# An antibody Fv against ZapC, mutation by mutation

This antibody Fv covers a largely helical surface of the cell division protein ZapC from Paraglaciecola, along with neighboring strands and loops. Hydrophobic and acidic side chains share this patch.

Target: MSDWYWFSENRQLMLSMGEEWQCTTAYGQQQIIDLPKSQQLFNLSDMECYLLLAEHLVASGGQFSDAQLTHILINATAATMFHKPVSPKSWFLDEIESFGFHHRLARVVNKFNTGVVLVLTDEHNLATCMLISSKLQLNENKFLRQFDLIKLAKNRLEPLLAETSSQLTA

Starting design: VH: QVQLVQSGAEVKKPGASVKVSCKAFGYTFIFSAIHWVRQAPGQGLEWVGWIIPKSGYARYAQKFQGRVTMTRDTSISTAYMELSRLRSDDTAVYYCARGNSFSFFDPGPYWGQGTMVTVSS VL: DIQMTQSPSSVSASVGDRVTIACQASQSNSSSLNWYQQRPGKAPQLLIYKASRLQSGVPSRFSGSGSGTDFTLTINSLQPEDFATYYCQQNNILPPTFGGGTKLEIK

This is the structural model for those sequences.
Amino acid sequence: MSDWYWFSENRQLMLSMGEEWQCTTAYGQQQIIDLPKSQQLFNLSDMECYLLLAEHLVASGGQFSDAQLTHILINATAATMFHKPVSPKSWFLDEIESFGFHHRLARVVNKFNTGVVLVLTDEHNLATCMLISSKLQLNENKFLRQFDLIKLAKNRLEPLLAETSSQLTA
Amino acid sequence: QVQLVQSGAEVKKPGASVKVSCKAFGYTFIFSAIHWVRQAPGQGLEWVGWIIPKSGYARYAQKFQGRVTMTRDTSISTAYMELSRLRSDDTAVYYCARGNSFSFFDPGPYWGQGTMVTVSS
Amino acid sequence: DIQMTQSPSSVSASVGDRVTIACQASQSNSSSLNWYQQRPGKAPQLLIYKASRLQSGVPSRFSGSGSGTDFTLTINSLQPEDFATYYCQQNNILPPTFGGGTKLEIK
Repeated sequence: MSDWYWFSENRQLMLSMGEEWQCTTAYGQQQIIDLPKSQQLFNLSDMECYLLLAEHLVASGGQFSDAQLTHILINATAATMFHKPVSPKSWFLDEIESFGFHHRLARVVNKFNTGVVLVLTDEHNLATCMLISSKLQLNENKFLRQFDLIKLAKNRLEPLLAETSSQLTA
Repeated sequence: QVQLVQSGAEVKKPGASVKVSCKAFGYTFIFSAIHWVRQAPGQGLEWVGWIIPKSGYARYAQKFQGRVTMTRDTSISTAYMELSRLRSDDTAVYYCARGNSFSFFDPGPYWGQGTMVTVSS
Repeated sequence: DIQMTQSPSSVSASVGDRVTIACQASQSNSSSLNWYQQRPGKAPQLLIYKASRLQSGVPSRFSGSGSGTDFTLTINSLQPEDFATYYCQQNNILPPTFGGGTKLEIK
């Protein structure tokens, strides 16, 4: 059905979405379990992940451009399917009294800044999240870039309301 | 090849409801959003809303909120648009459209043949 | 919602002429813009997507350009089958919105 496929170029994971359409993901050899050795079909599981996340993002009421949405979905699908496990790092972020997420979106906050994350997986009291805002300072020396993963206790996640989701950037 | 086939023309009185169907062929129905667009006689194109067939989640233009319902039956690859409390200015051709599989914002290249809905007393 | 303003609303031209149709978005719209051709009694047909890319099967006499707020459809060397109504449509932000249309008539 799909003529989409994963491949690698310069040790980065890439997605081809047909002729003239391709995207460099944020993930390279250091983040990925196994980079594709050749063209790897964007299969039914990849598509189901992509569509589930698309539904959540559109339903959130956020003002995503088509380009922003597509870029987030490609990286989120790539992270879900290929990214190595990450260890918990909840201590970089403040606890939230009324915690949770809405349409897989949440705000995270510490004394330096705030960020917006997309929940990729939900385990017991932990969630693996992808940063979708541009940058998140963790402490004086550490930061996350857009699409970096962070595993968090759910009490670090503040549900993101439709109005605040308009602050999202590609 | 991708094809969308719509139900036949309808004539309705003001206050009634109409339900238009759009049957999809040539692709996996749940992978693409279905858009609904209407065109009043002699007028331009107006977006009515869309549905994600996998979940049934739908979103409507503000103008139609509260009067339109979009549904689907995935077992027969068919999307539906129901417009209630019809008025004479709802007289239009109603199209379903399917975008490319990677974009949900784009009505895209695949359009049904259109369904004329006439609302008259 | 992003409003799309098309100009002119109609144009008369002869076979062989070059025609330019303009479309302006009320906010910046990167390159997420379609152009459709619609013949009377038929569904719209996609000509151009992403502002400048030809849909498969569309003759090369059609071209699109522009970004941000200002977009243009150009038809070089008009053919008899090109007399139709043309619509721009943005798909950058929901809801997708259409221009008012430009009717291209034979002179």

All structures and binding outcomes here are computed predictions, and none has been measured. Numbering runs sequentially along each chain rather than by an antibody scheme. Binder residues are marked VH or VL, and the baseline is the best design so far.

## Step 1: VH Y57M and F102L

Q: VH Y57 rests on target E55 and A59. VH F102 touches target W4 and W21, and its backbone hydrogen-bonds to Y50. Does this variant enhance binding?

A: No, predicted binding is about the same, so the baseline stays. The methionine touches target E55 and V58. The leucine meets target W4, F42 and Y50 and keeps the backbone bond. The new packing may offset the old.

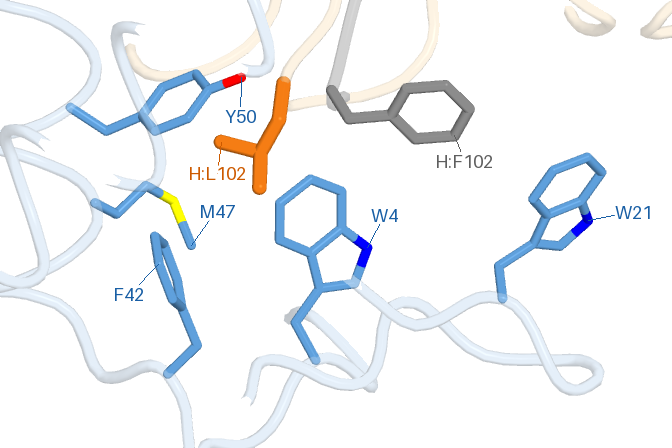
VH F102L, with the old side chain gray, the new one orange, and target W4, W21, F42, M47 and Y50 blue. These views use one predicted model apiece and draw its polar contacts as dashes; the description keeps to bonds found in a majority of the models.

## Step 2: VH S55I

Q: VH S55, in CDR-H2, hydrogen-bonds to target E55. Does isoleucine improve complementarity?

A: No, predicted binding worsens sharply, and no reliable complex emerges. Isoleucine probably fails because it puts nonpolar bulk where a hydroxyl meets a carboxylate.

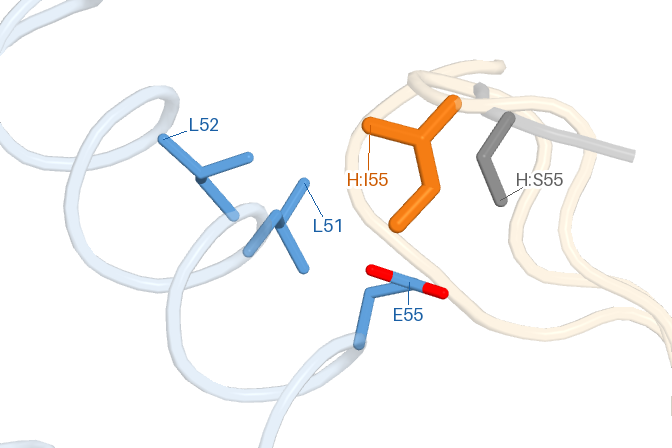
VH S55I beside target L51, L52 and E55.

## Step 3: VH T28S and I30L

Q: In CDR-H1, VH T28 grazes target M1 and VH I30 grazes target L51. Do these mutations hurt binding?

A: Yes, they are predicted to hurt it. The variant's placement is uncertain, and such slight contacts do not explain the loss.

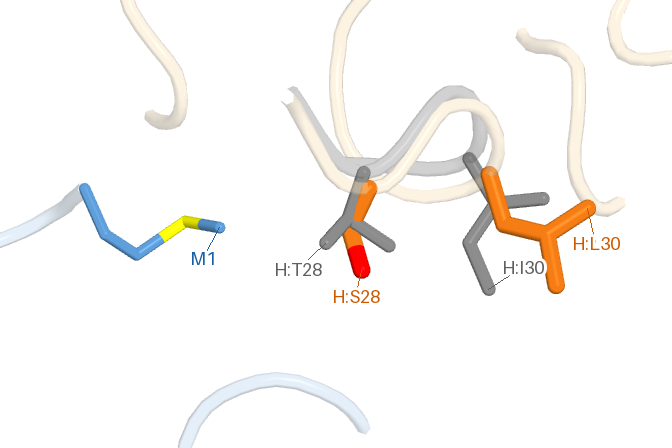
VH T28S and I30L near target M1.

## Step 4: VH I30R and S55L

Q: VH I30 brushes target L51, while VH S55 bonds to target E55. Is this variant an improvement over the baseline?

A: No, it is a large predicted setback, with no dependable structure. Losing the serine hydroxyl again is a plausible cause, though the arginine may contribute.

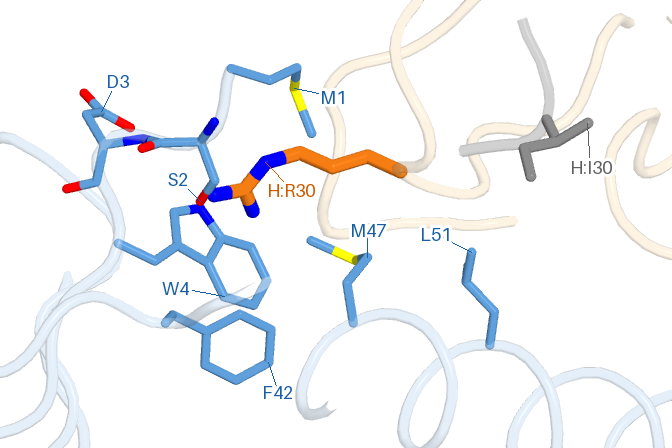
VH I30R laid onto the baseline's pose, near target M1, W4, M47 and L51.

## Step 5: VL S32R and N92S

Q: VL S32 skims target D66, and VL N92 forms a backbone-to-backbone hydrogen bond with it. Would these mutations make the binder better?

A: Probably not; it looks far worse and cannot be placed reliably. Arginine might crowd target D66 despite its complementary charge, but neither mutation is tested alone.

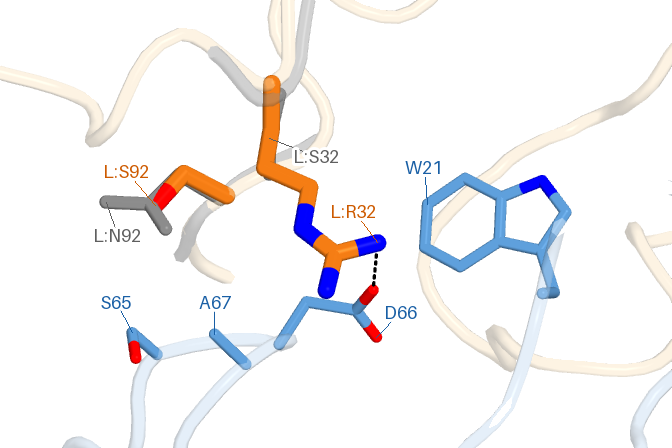
VL S32R and N92S with target W21, S65, D66 and A67.

## Step 6: VL L94S

Q: VL L94, in CDR-L3, lightly touches target V58. Up, down or flat: how does serine affect predicted binding?

A: Down, and the binding geometry becomes uncertain. The faint contact explains little, though leucine may help support the surrounding loops.

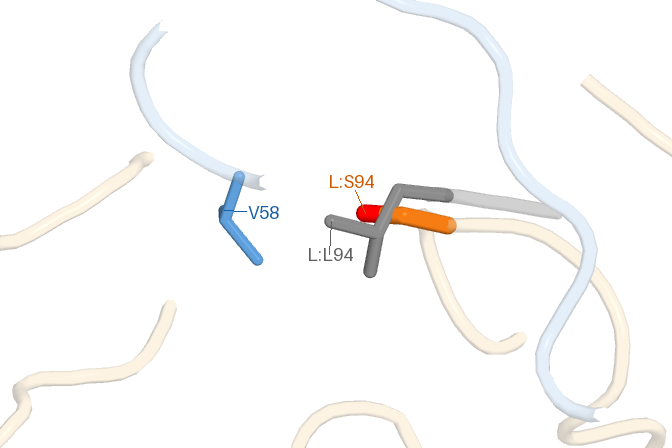
VL L94S near target V58.

## Step 7: VH S55H and VL Y49M

Q: VH S55 bonds to target E55, and framework residue VL Y49 lies against target W21. Does this variant enhance binding?

A: No, it greatly reduces predicted binding and yields no trustworthy arrangement. This fits a need for serine at VH 55, although losing the tyrosine ring could also matter.

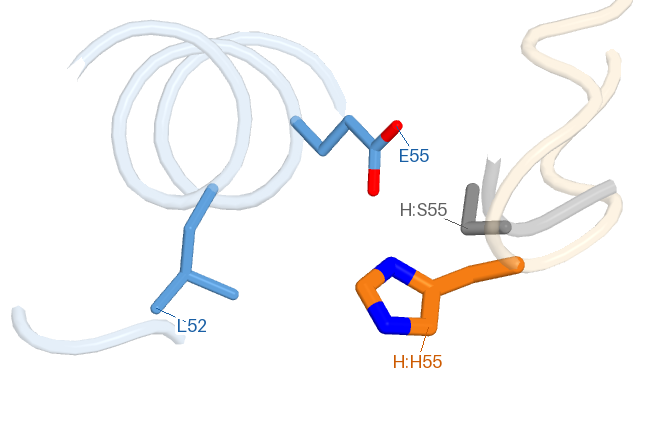
VH S55H beside target L52 and E55.

## Step 8: VH S101P and F104L

Q: In CDR-H3, VH S101 grazes target W4, and VH F104 rests on target L51 and A54. Do these mutations improve complementarity?

A: Yes, predicted binding improves, and both enter the baseline. The proline touches target M47, and the leucine's backbone hydrogen-bonds to target D66. VH F102 gains contact with target F42 and a backbone bond to T70, while VH R59 settles against target V58. Proline may stiffen the loop in a useful shape, but the credit belongs to the pair.

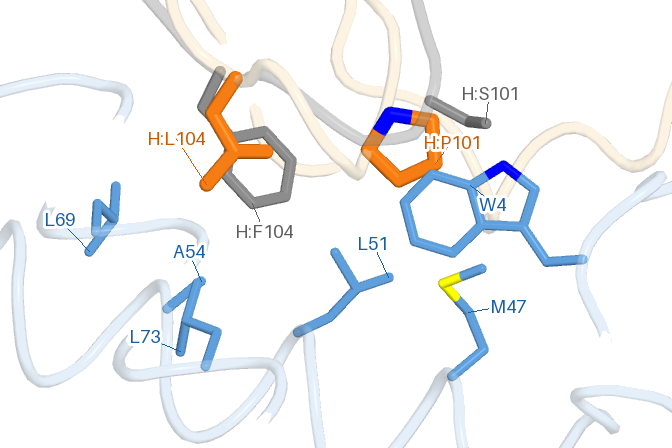
VH S101P and F104L with target W4, M47, L51, A54, L69 and L73.

## Step 9: VH S32H and VL I93L

Q: VH S32 has no consistent target contact, and VL I93 leans on target S65. Do these mutations hurt binding?

A: No, they are predicted to help greatly, and both are carried forward. The histidine reaches target W4, and the leucine retains target S65. VH L104 gains target L69, although VH I52 leaves target E55 and VL R53 leaves target W21. Histidine packing against tryptophan is a plausible benefit, but it is not tested separately.

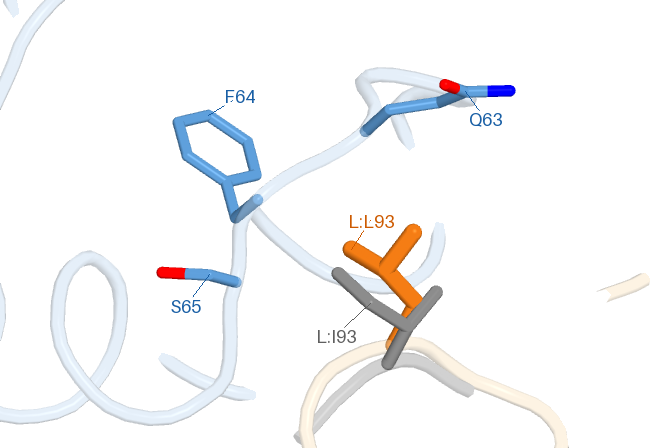
VL I93L beside target Q63, F64 and S65.

## Step 10: VH F31W and Y57D

Q: VH F31 sits against target W4, L44 and M47, and VH Y57 against target E55 and A59. Is this variant an improvement?

A: No, it is predicted to be on par, and the baseline stays. Tryptophan covers target L44, M47 and L51, while aspartate touches only target E55. VH I52 loses target L51, and VH R59 loses its bond to the backbone of target V58. Both positions may be tolerant, or the effects may cancel.

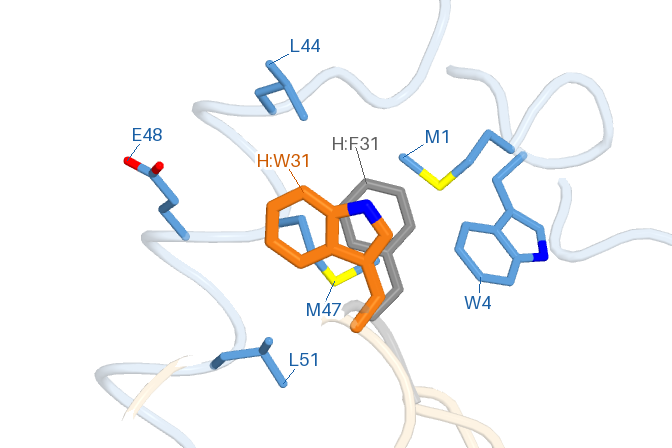
VH F31W among target W4, L44, M47 and L51.

## Step 11: VH F102Y

Q: VH F102 nestles among target W4, L15, M17, F42, Y50 and I74, with a backbone bond to T70. Would tyrosine make the binder better?

A: Probably not; it looks worse. Tyrosine keeps the backbone bond but packs only against target W4 and W21. VH H32 loses target W4 and VH F105 loses its backbone bond to target D66, though VL K50 gains a salt bridge there. The mostly nonpolar pocket likely disfavors the added hydroxyl, which fits the earlier tolerance of leucine.

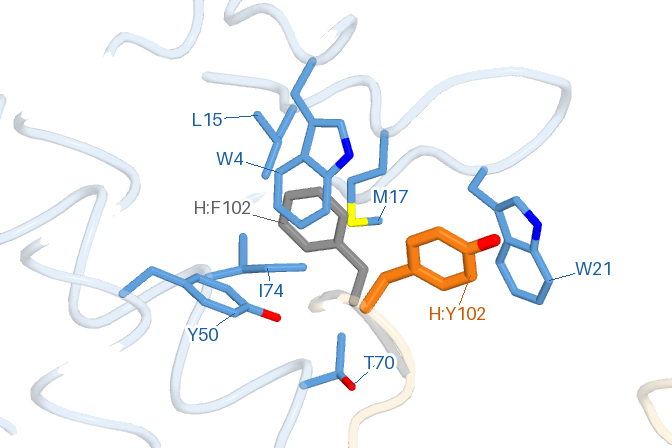
VH F102Y with target W4, L15, M17, W21, Y50, T70 and I74.

## Step 12: VH A33P

Q: VH A33, in CDR-H1, makes no lasting target contact. Does proline send predicted binding up, send it down or leave it flat?

A: Up, and the mutation joins the baseline. Proline makes no lasting contact either, so contacts do not explain the gain. It may steady the loop carrying VH F31 and H32.

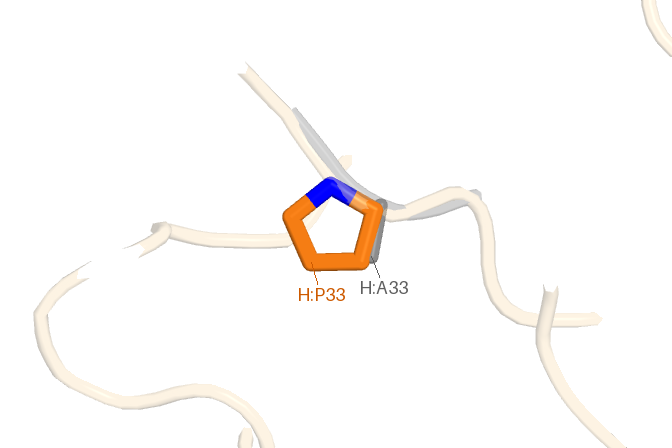
VH A33P, with no target residue close enough to draw.

## Step 13: VH P101S and F105L

Q: VH P101 touches target W4 and M47, with a backbone bond to Y50. VH F105 touches target D66 and L69, with a backbone bond to D66. Does this variant enhance binding?

A: No, predicted binding falls steeply. Serine bonds instead to the backbone of target M17, and leucine keeps the packing but loses the bond. VH H32 loses target W4, and VH F102 loses target W4 and L15. CDR-H3 probably shifts, and new polar links from VL S32 and K50 to target D66 do not compensate.

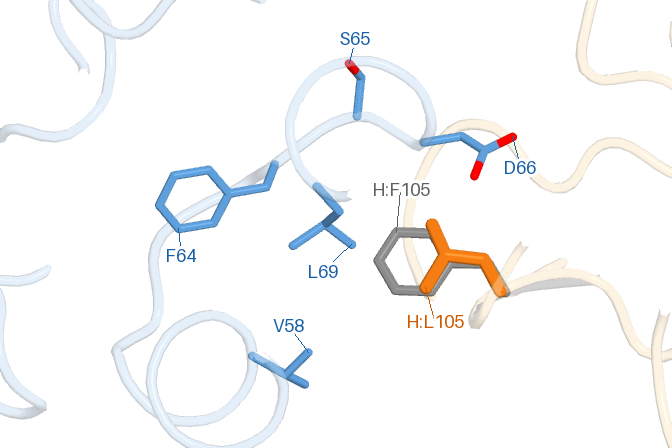
VH F105L near target V58, F64, S65, D66 and L69.

## Step 14: VH F31Y

Q: VH F31 contacts target W4, L44 and M47. Does tyrosine improve complementarity?

A: No, predicted binding is essentially unchanged, so phenylalanine stays. Tyrosine keeps those contacts and adds target M1. This patch seems to accept different aromatic rings.

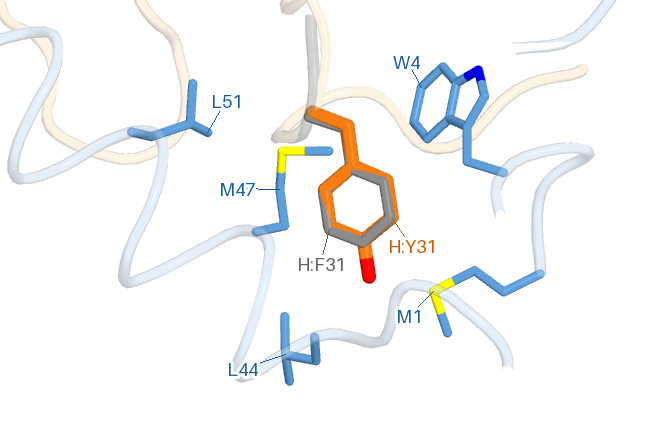
VH F31Y with target M1, W4, L44, M47 and L51.

## Step 15: VL N92R and L93D

Q: VL N92 shares a backbone hydrogen bond with target D66, and VL L93 rests on target S65. Do these mutations hurt binding?

A: No, predicted binding is about level, and the baseline stands. Arginine keeps the bond, which needs no particular side chain. It also packs against target S65, perhaps making up for aspartate only grazing it.

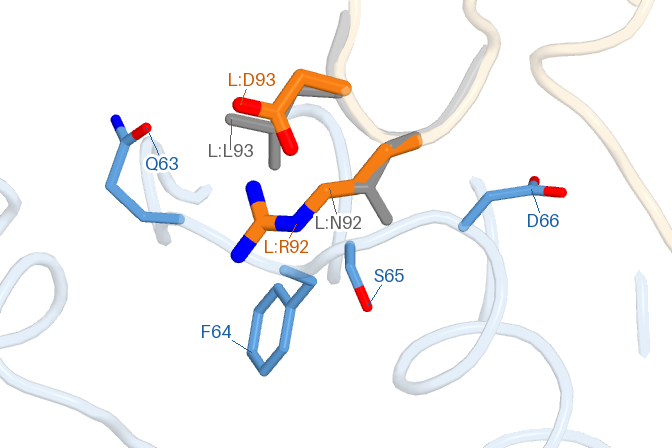
VL N92R and L93D beside target Q63, F64, S65 and D66.

## Step 16: VH S55T and P101S

Q: VH S55 bonds to target E55, while VH P101 engages target W4, M47 and Y50. Is this variant an improvement over the baseline?

A: No, it is predicted to be far worse. Threonine keeps its bond, but VH S101 has no stable target contact. VH H32 loses target W4 and VH F102 loses target L15 and I74, while VH K54 gains target L51. The resemblance to step 13 points to the missing proline, though threonine may share the blame.

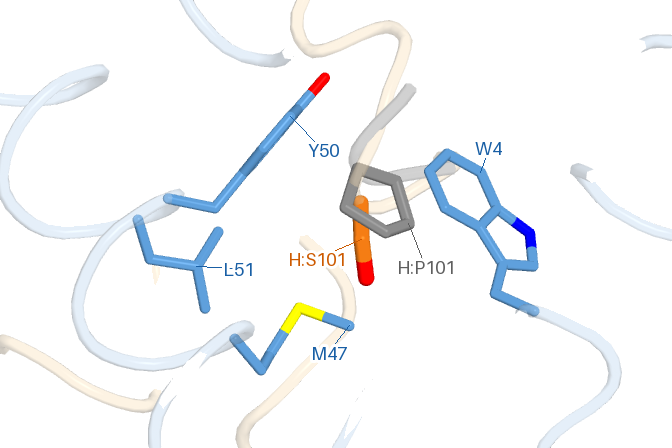
VH P101S near target W4, M47, Y50 and L51.

## The resulting design

The best design comes from step 12. It carries VH S32H, A33P, S101P and F104L with VL I93L, and is predicted to bind far better than the start.

Final design: VH: QVQLVQSGAEVKKPGASVKVSCKAFGYTFIFHPIHWVRQAPGQGLEWVGWIIPKSGYARYAQKFQGRVTMTRDTSISTAYMELSRLRSDDTAVYYCARGNPFSLFDPGPYWGQGTMVTVSS VL: DIQMTQSPSSVSASVGDRVTIACQASQSNSSSLNWYQQRPGKAPQLLIYKASRLQSGVPSRFSGSGSGTDFTLTINSLQPEDFATYYCQQNNLLPPTFGGGTKLEIK

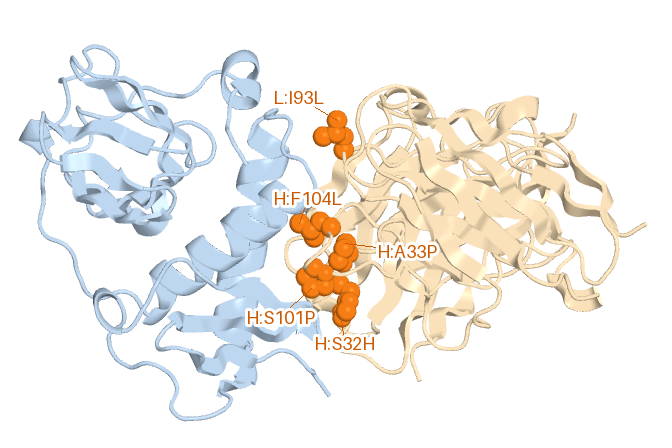
The whole final complex, with the target pale blue, the binder pale orange and side chains that differ from the start as orange spheres.

## What ZapC wants from a binder

The predictions favor a hydrophobic CDR-H3 anchor: VH F102 in the pocket lined by target W4, L15, M17, W21, F42, Y50 and I74, with proline beside it at VH 101. They also favor an aromatic ring at VH 31, proline at VH 33 and probably histidine at VH 32.

Polar contacts flank this core. Target D66 hydrogen-bonds to VH S103 and the backbones of VH L104, VH F105 and VL N92. Target E55 pairs with the small hydroxyl side chain of VH S55, and target E48 forms a salt bridge with VH K54.

The predictions argue against bulky residues at VH 55, tyrosine at VH 102 and serine at VL 94. On the evidence of paired mutations, they also disfavor giving up VH P101.